# Ranking nanobody variants against a PemK/MazF toxin

The target is a bacterial PemK/MazF family toxin from a type II toxin-antitoxin system.

Target sequence: MRRIVRGEVWIVDLGYQGKIRPCVVISQEPEDIDRDLRTVAPFTTQPRRSRFEVPLDVPALSREKSVVDAQNLMTTTSSKFLRKVGRLSGVQLDEVCAAARAWLEL

Starting nanobody, numbered sequentially along its chain: ELQLVESGGGLVQAGGSLTVSCAASGFVPNILFMHWSRQAPGKERELVATIFSDGGTDYADTVKGRFTISRDNAKNTLYLQMNSLKPEDTAMYYCARHAIGGGGKTYWGQGTQVTVSG

Folding the sequences together gives this model.
């Protein structure tokens, strides 16, 4: 099973309309008995200042703030993860996860 | 403004080969990755091949071993060499570039038609 670790930023094939996006992994790694799935939050190319959007400094993606759409959570298999391009800090990951929890009311 | 223009599409017999290309013009920003996607009539657009800034590549299972993505950075041109073509490869082929900056912009070409008969 490929190692795809929580907090990493990957280029992910979203599986529809030929869309590829940088995404941050927010789920834990599955063990062998679990399904080979990861949940991600994509970076948006069309930010709208939603309270569920999280601006981050991610130098691998941009010199300006990159915006995570924590409302648009997606779950897919490891085969859709094309290339690791970075990793968020613990603080950045906490911000993304807080936005996702707020969206889901968890 | 970055503009992408595909060319090289056409009619080809099953089992044949074809190369499509995508020339970039205008301002060419820093690129994180480039790809070819295709759309057959009545179907969703699907990813075909990707090339990353470090030269690494990835392919859809349906084209592995038959298609090769490559680039010529001096000419700002992306290529897709298609071998052992099948009727199911018939589609409009689009190139795309994903630029670094502003959360990443994706630029698309207008597409080039590839038709495989037989």
């Amino acid at each position: 099973m490929r190692r795809i670790v929580r907090g990493e930023v990957w280029i992910v094939d979203l599986g529809y309309q030929g869309k590829i996006r940088p995404c941050v992994v927010i789920s834990q790694e599955p063990e062998d008995i679990d399904r080979d799935l990861r949940t991600v939050a994509p970076f948006t190319t069309q930010p709208r200042r939603s309270r569920f959007e999280v601006p981050l400094d991610v130098p691998a993606l941009s010199r300006e703030k990159s915006v995570v759409d924590a409302q648009n959570l997606m779950t897919t298999t490891s085969s859709k993860f094309l290339r690791k391009v970075g990793r968020l800090s613990g603080v950045q990951l906490d911000e993304v996860c807080a936005a996702a929890r707020a969206w889901l009311e968890l | 403004e970055l503009q992408l223009v595909e060319s090289g599409g056409g009619l080809v017999q099953a089992g044949g080969s074809l190369t499509v290309s995508c020339a970039a013009s205008g301002f060419v920003p820093n690129i994180l990755f480039m790809h070819w996607s295709r759309q057959a009539p009545g179907k969703e657009r699907e990813l075909v091949a990707t090339i990353f800034s470090d030269g690494g590549t990835d392919y859809a299972d349906t084209v592995k071993g038959r298609f090769t993505i490559s680039r010529d950075n001096a000419k700002n041109t992306l290529y897709l060499q298609m071998n052992s073509l099948k009727p199911e490869d018939t589609a409009m082929y689009y190139c795309a570039r994903h630029a670094i900056g502003g959360g990443g912009k994706t630029y698309w070409g207008q597409g080039t038609q590839v038709t495989v008969s037989g």

Every structure and binding outcome here is a computed prediction, and none has been measured.

## Mutant 1: L32I

Is L32I likely to be harmful to binding? Yes, it is predicted to bind less well than the starting design, which remains the running best. The edit moves a side-chain branch closer to the backbone in the binder's CDR1 loop. Neither design can be placed reliably on the target, so no contact explains the loss.

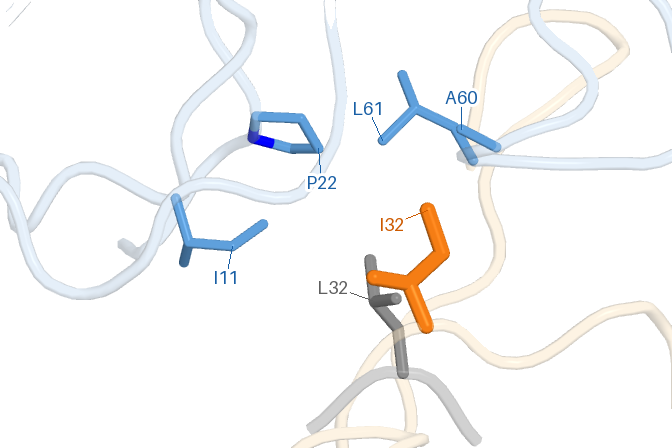
L32I is shown with target I11, P22, A60 and L61, with the old side chain in gray, the new one in orange and target residues in blue. Dashes in these pictures mark polar contacts in a single prediction; the description keeps to bonds found in a majority of the models.

## Mutant 2: D54S

Does D54S give this binder better affinity than the running best has? No, its predicted affinity is poorer, and the edit is dropped. Serine replaces a negative charge in CDR2 with a small, neutral hydroxyl group. The binding geometry is uncertain before and after, which leaves the cause open.

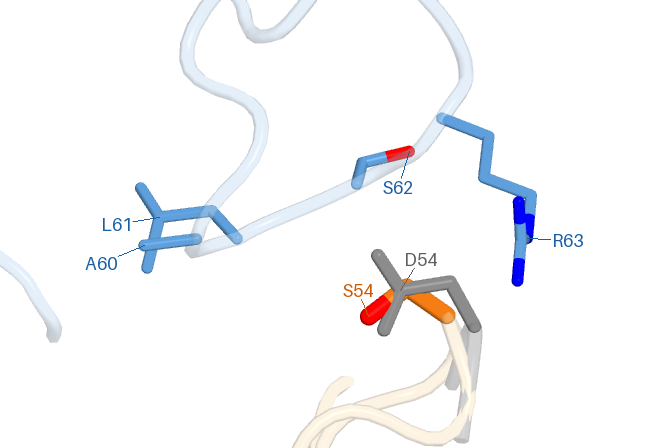
D54S is shown with target A60, L61, S62 and R63, with the old binder laid onto the new pose.

## Mutant 3: F52Y

What is F52Y likely to do to binding? It is predicted to diminish it, so F52 stays. Tyrosine adds a polar hydroxyl to the tip of this CDR2 ring. Without a dependable model of either complex, the effect cannot be traced to a target residue.

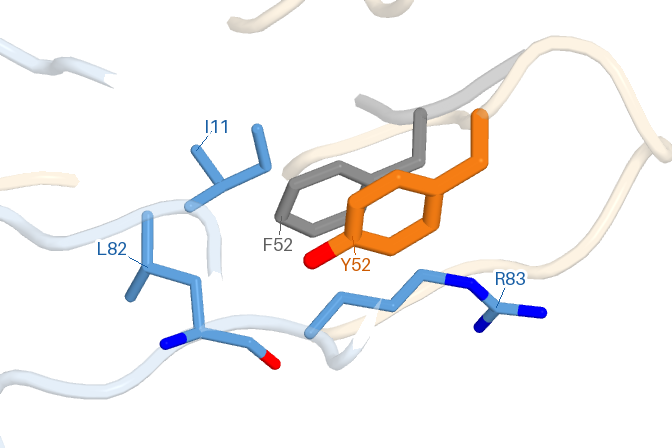
F52Y is shown with target I11, L82 and R83.

## Mutant 4: H98Y

Does the H98Y mutant retain, exceed or fall short of the binding of the running best? It retains about the same predicted binding, and the starting design keeps its place. Tyrosine puts a larger aromatic ring in CDR3, but neither version settles into a pose clear enough to read contacts from.

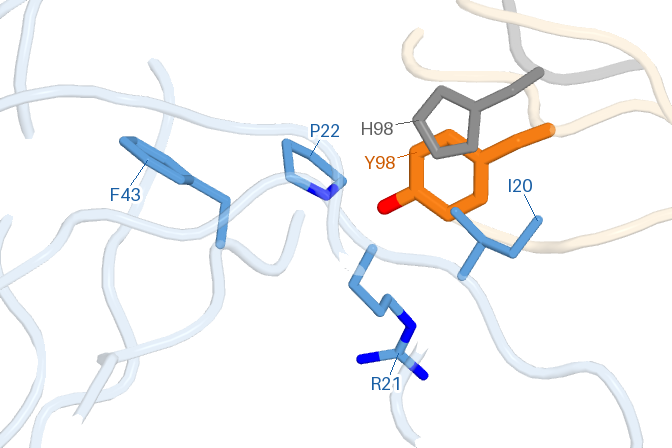
H98Y is shown with target I20, R21, P22 and F43.

## Mutant 5: L32V

Is L32V likely to harm binding? Yes, the prediction is for weaker binding, and L32 stays. Both poses are again uncertain. Valine and isoleucine each branch next to the backbone and each do worse here, which suggests that leucine's shape matters as well as its hydrophobicity.

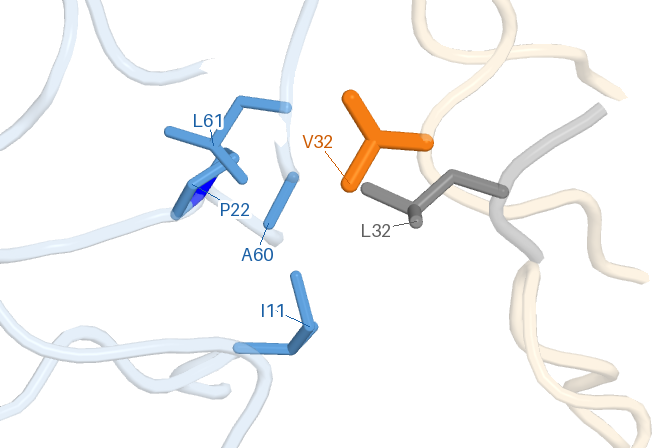
L32V is shown with target I11, P22, A60 and L61.

## Mutant 6: D54Y

Does D54Y improve on the affinity of the running best? No, the computed affinity is poorer, so the edit is set aside. There are no trustworthy contacts to compare. A small neutral residue and a large one have now both lost to aspartate, hinting that its charge is useful in CDR2.

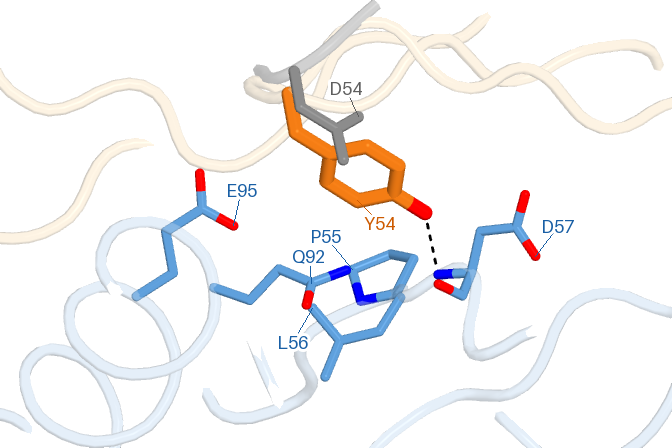
D54Y is shown with target P55, L56, D57, Q92 and E95, with the old binder laid onto the new pose.

## Mutant 7: H98L

What is H98L likely to do to binding? It is expected to weaken it, and the starting design remains the running best. Leucine removes the flat ring that histidine and tyrosine share. This CDR3 position may prefer such a ring, although neither complex is defined well enough to show why.

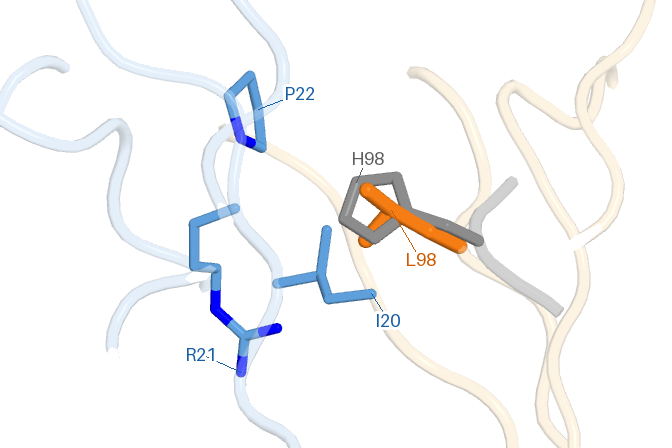
H98L is shown with target I20, R21 and P22.

## Mutant 8: I100G

Does the I100G mutant match, exceed or fall short of the running best? It exceeds it in predicted binding and becomes the new running best.

With I100 in CDR3, the binder has no reliable placement. With glycine, a pose emerges in which G100 just grazes target L61 and S62. Such light contact is unlikely to account for the gain. More plausibly, removing the side chain relieves crowding or lets the loop bend in a way that isoleucine resists.

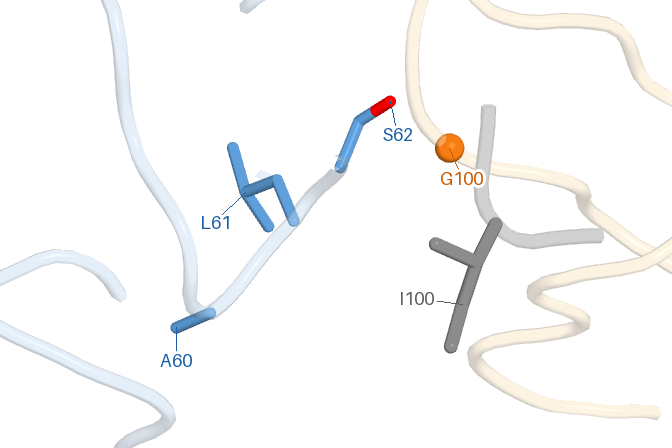
I100G is shown with target A60, L61 and S62.

## Mutant 9: H98Y on the I100G background

Is H98Y likely to be harmful now that the binder carries G100? No, it is predicted to be highly beneficial, and I100G+H98Y becomes the running best.

Binder H98 rests against target P22, and Y98 keeps the same partner, so the contacts alone do not explain so large a gain. Aromatic rings often stack well against proline, and tyrosine's broader face may fit better. The same edit is about neutral beside I100, which suggests that it pays off only once CDR3 can seat itself.

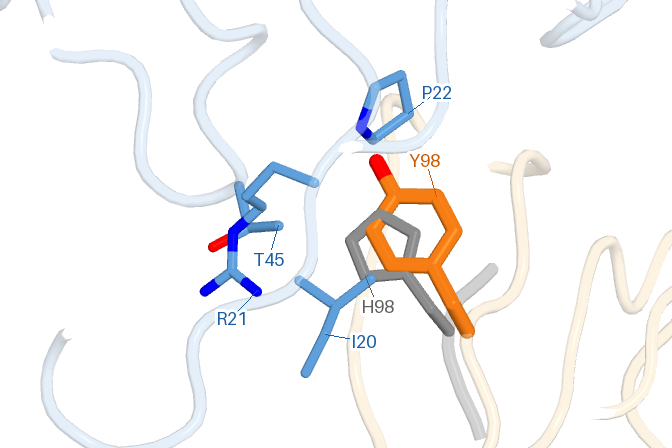
H98Y is shown with target I20, R21, P22 and T45.

## Mutant 10: G100W

Does G100W give better affinity than the running best has? No, the predicted affinity is far poorer, and G100 stays.

In the running best, the backbone of binder G100 hydrogen-bonds to target S62. Tryptophan instead presses against target P22, F43, L61 and S62. CDR1 changes too: binder N30 loses its hydrogen bond to the backbone of target L61, and binder L32 leaves L61 for target I11. The bulky ring seems to win its own contacts at the expense of others, consistent with glycine also outperforming isoleucine here.

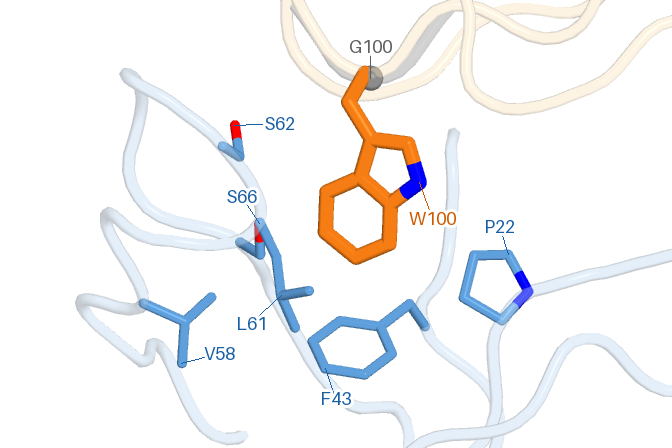
G100W is shown with target P22, F43, V58, L61, S62 and S66.

## Mutant 11: F52L

What is F52L likely to do to binding? It is predicted to diminish it sharply, so the edit is dropped.

Binder F52 lies across I11, L82 and R83 on the target's strands. Leucine still meets I11 and R83 but no longer reaches L82, and a new contact between binder T50 and target I20 does not compensate. This patch appears to suit a broad, flat ring better than a smaller, branched side chain.

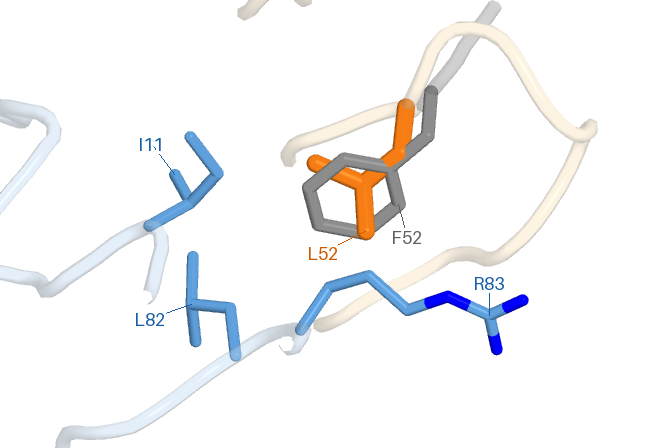
F52L is shown with target I11, L82 and R83.

## Mutant 12: D54Q

Does the D54Q mutant retain, exceed or fall short of the binding of the running best? It falls far short in the prediction, and D54 stays.

Binder D54 forms a salt bridge with target R83. Glutamine is longer and uncharged, and with it the binder no longer has a dependable pose. Losing the charge pair is a likely cause. That reading also fits serine and tyrosine, although their contacts are unknown.

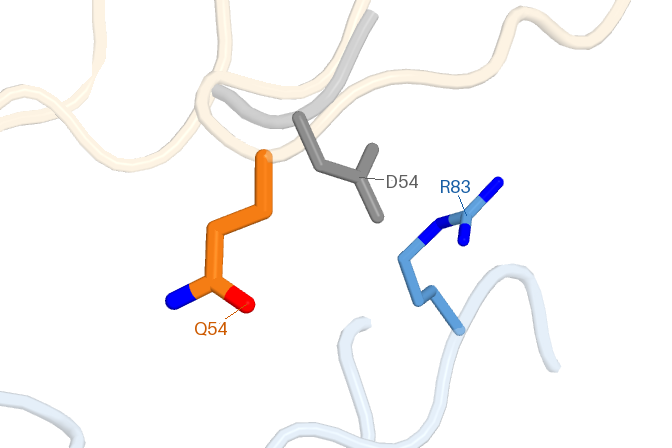
D54Q is shown with target R83.

## Mutant 13: F52V

Is F52V likely to be harmful to binding? Yes, it is predicted to be very harmful, and the running best is unchanged.

Phenylalanine covers target I11, L82 and R83, whereas the valine mutant cannot be positioned with confidence. Valine is smaller still than leucine and probably leaves too much of this patch uncovered to anchor CDR2.

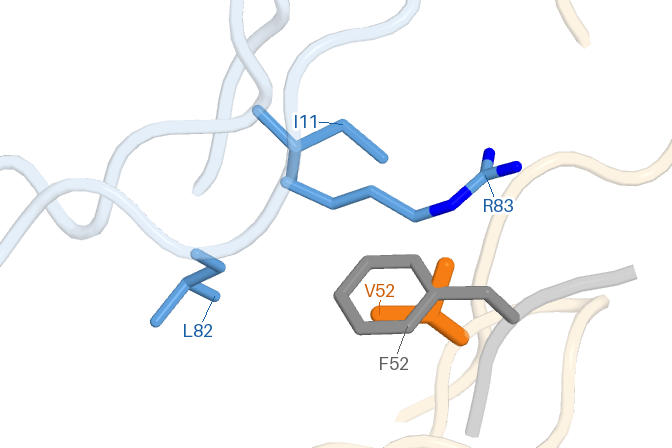
F52V is shown with target I11, L82 and R83.

## Mutant 14: F52Y on the I100G+H98Y background

Does F52Y give better affinity than the running best in this setting? No, the computed affinity is much poorer, so F52 stays again.

Tyrosine keeps the contacts with target I11 and R83 but loses L82. Binder G102 gains a backbone-to-backbone hydrogen bond with target K65, without rescuing the mutant. A hydroxyl is costly to bury without a partner, so it may shift the ring on this largely nonpolar patch. Being aromatic appears not to be enough at position 52.

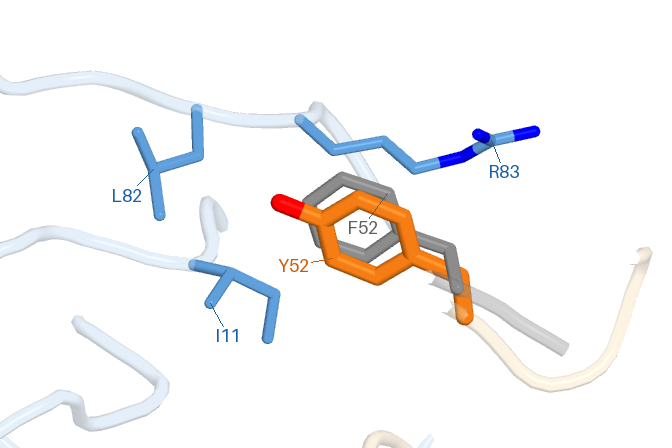
F52Y is shown with target I11, L82 and R83.

## Mutant 15: G102R

What is G102R likely to do to binding? It is predicted to enhance it, making I100G+H98Y+G102R the running best.

The backbone of binder G102 hydrogen-bonds to target E64. R102 instead lies against target V67 and makes a backbone-to-backbone hydrogen bond with it. Its CDR3 neighbors gain bonds as well, from the G101 backbone to target S66 and from the G104 backbone to that of target T44.

The arginine also sits near target R49, where like charges should repel. The benefit therefore seems to come from a better-seated loop that outweighs this cost.

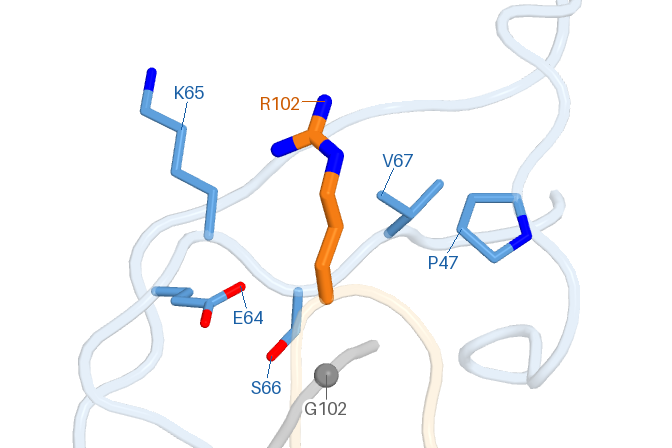
G102R is shown with target P47, E64, K65, S66 and V67, with the old binder laid onto the new pose.

## Mutant 16: F52W

Does the F52W mutant match, exceed or fall short of the running best? Its predicted binding falls short, and the edit is not kept.

Tryptophan touches target I11, L82 and R83 just as phenylalanine does, so no lost partner explains the result. Its larger ring system may fit less comfortably. The setback is milder than those of mutants 11 and 14, which lose L82, though they are made on a different background.

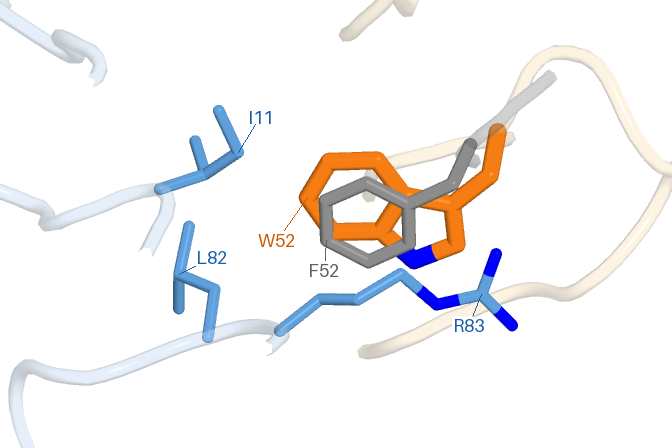
F52W is shown with target I11, L82 and R83.

## Mutant 17: G101H

Is G101H likely to harm binding? Yes, binding is predicted to weaken, so G101 stays.

The backbone of binder G101 hydrogen-bonds to target S66, while histidine only brushes target S62 and E64. Binder R102 loses both its bond and its packing with target V67, and binder G104 loses its bond to target T44. In exchange, binder Y98 meets target T45 and the G100 backbone bonds to target S62, but these gains are not enough. Glycine probably permits a loop shape that histidine disturbs.

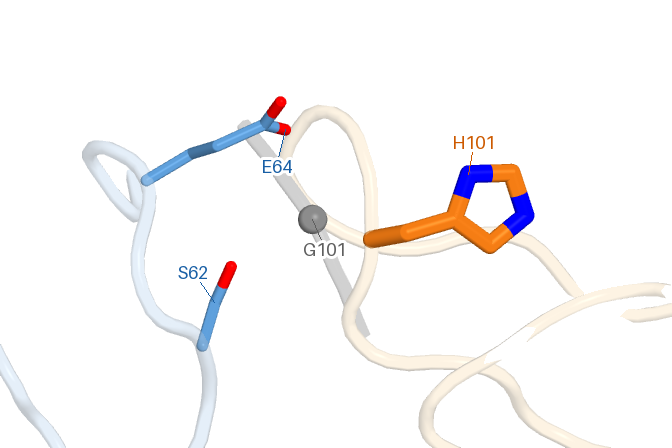
G101H is shown with target S62 and E64.

## The overall best: H98Y+I100G+G102R

The best design in the series carries three edits, all in CDR3. It is predicted to bind far better than the starting design, and its interface is modelled with confidence.

Final sequence: ELQLVESGGGLVQAGGSLTVSCAASGFVPNILFMHWSRQAPGKERELVATIFSDGGTDYADTVKGRFTISRDNAKNTLYLQMNSLKPEDTAMYYCARYAGGRGGKTYWGQGTQVTVSG

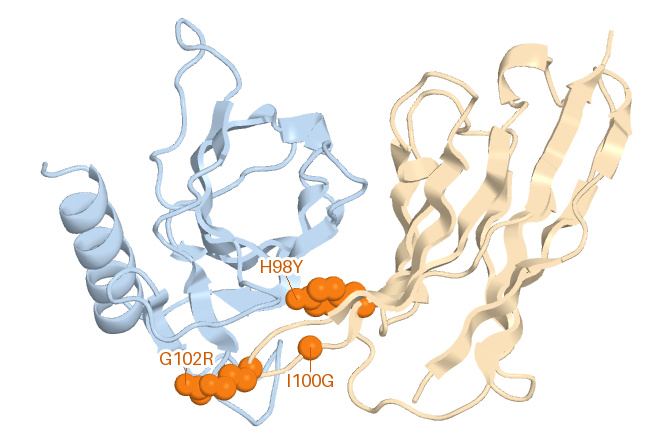
The whole final complex is shown with the target in pale blue, the binder in pale orange and the side chains changed by H98Y+I100G+G102R as orange spheres.

## What this target wants from a binder

On the target's strands, the predictions favor hydrophobic cover beside a charge pair. Binder position 52 does best as phenylalanine, spanning target I11, L82 and R83, and position 54 as aspartate, pairing with R83. Binder F33, H35, L47 and D58 add packing around target I11, D13, I20 and L82, though no mutant tests them. At target L61, binder N30 supplies a hydrogen bond and L32 a nonpolar contact. The preference for leucine there rests on designs with uncertain poses.

In CDR3, the predictions favor tyrosine at 98 against target P22, glycines at 100 and 101, and arginine at 102 against target V67. In this arrangement the loop's backbone bonds to target S66, V67 and T44, while binder T106 bonds to target R21.

The changes to avoid, by these predictions, are bulk at 100 or 101, a neutral residue at 54, a smaller, larger or more polar replacement for F52, leucine at 98, and branching next to the backbone at 32. An added contact deserves to be weighed against those it displaces, and a neutral edit can be worth revisiting once its neighbors have changed.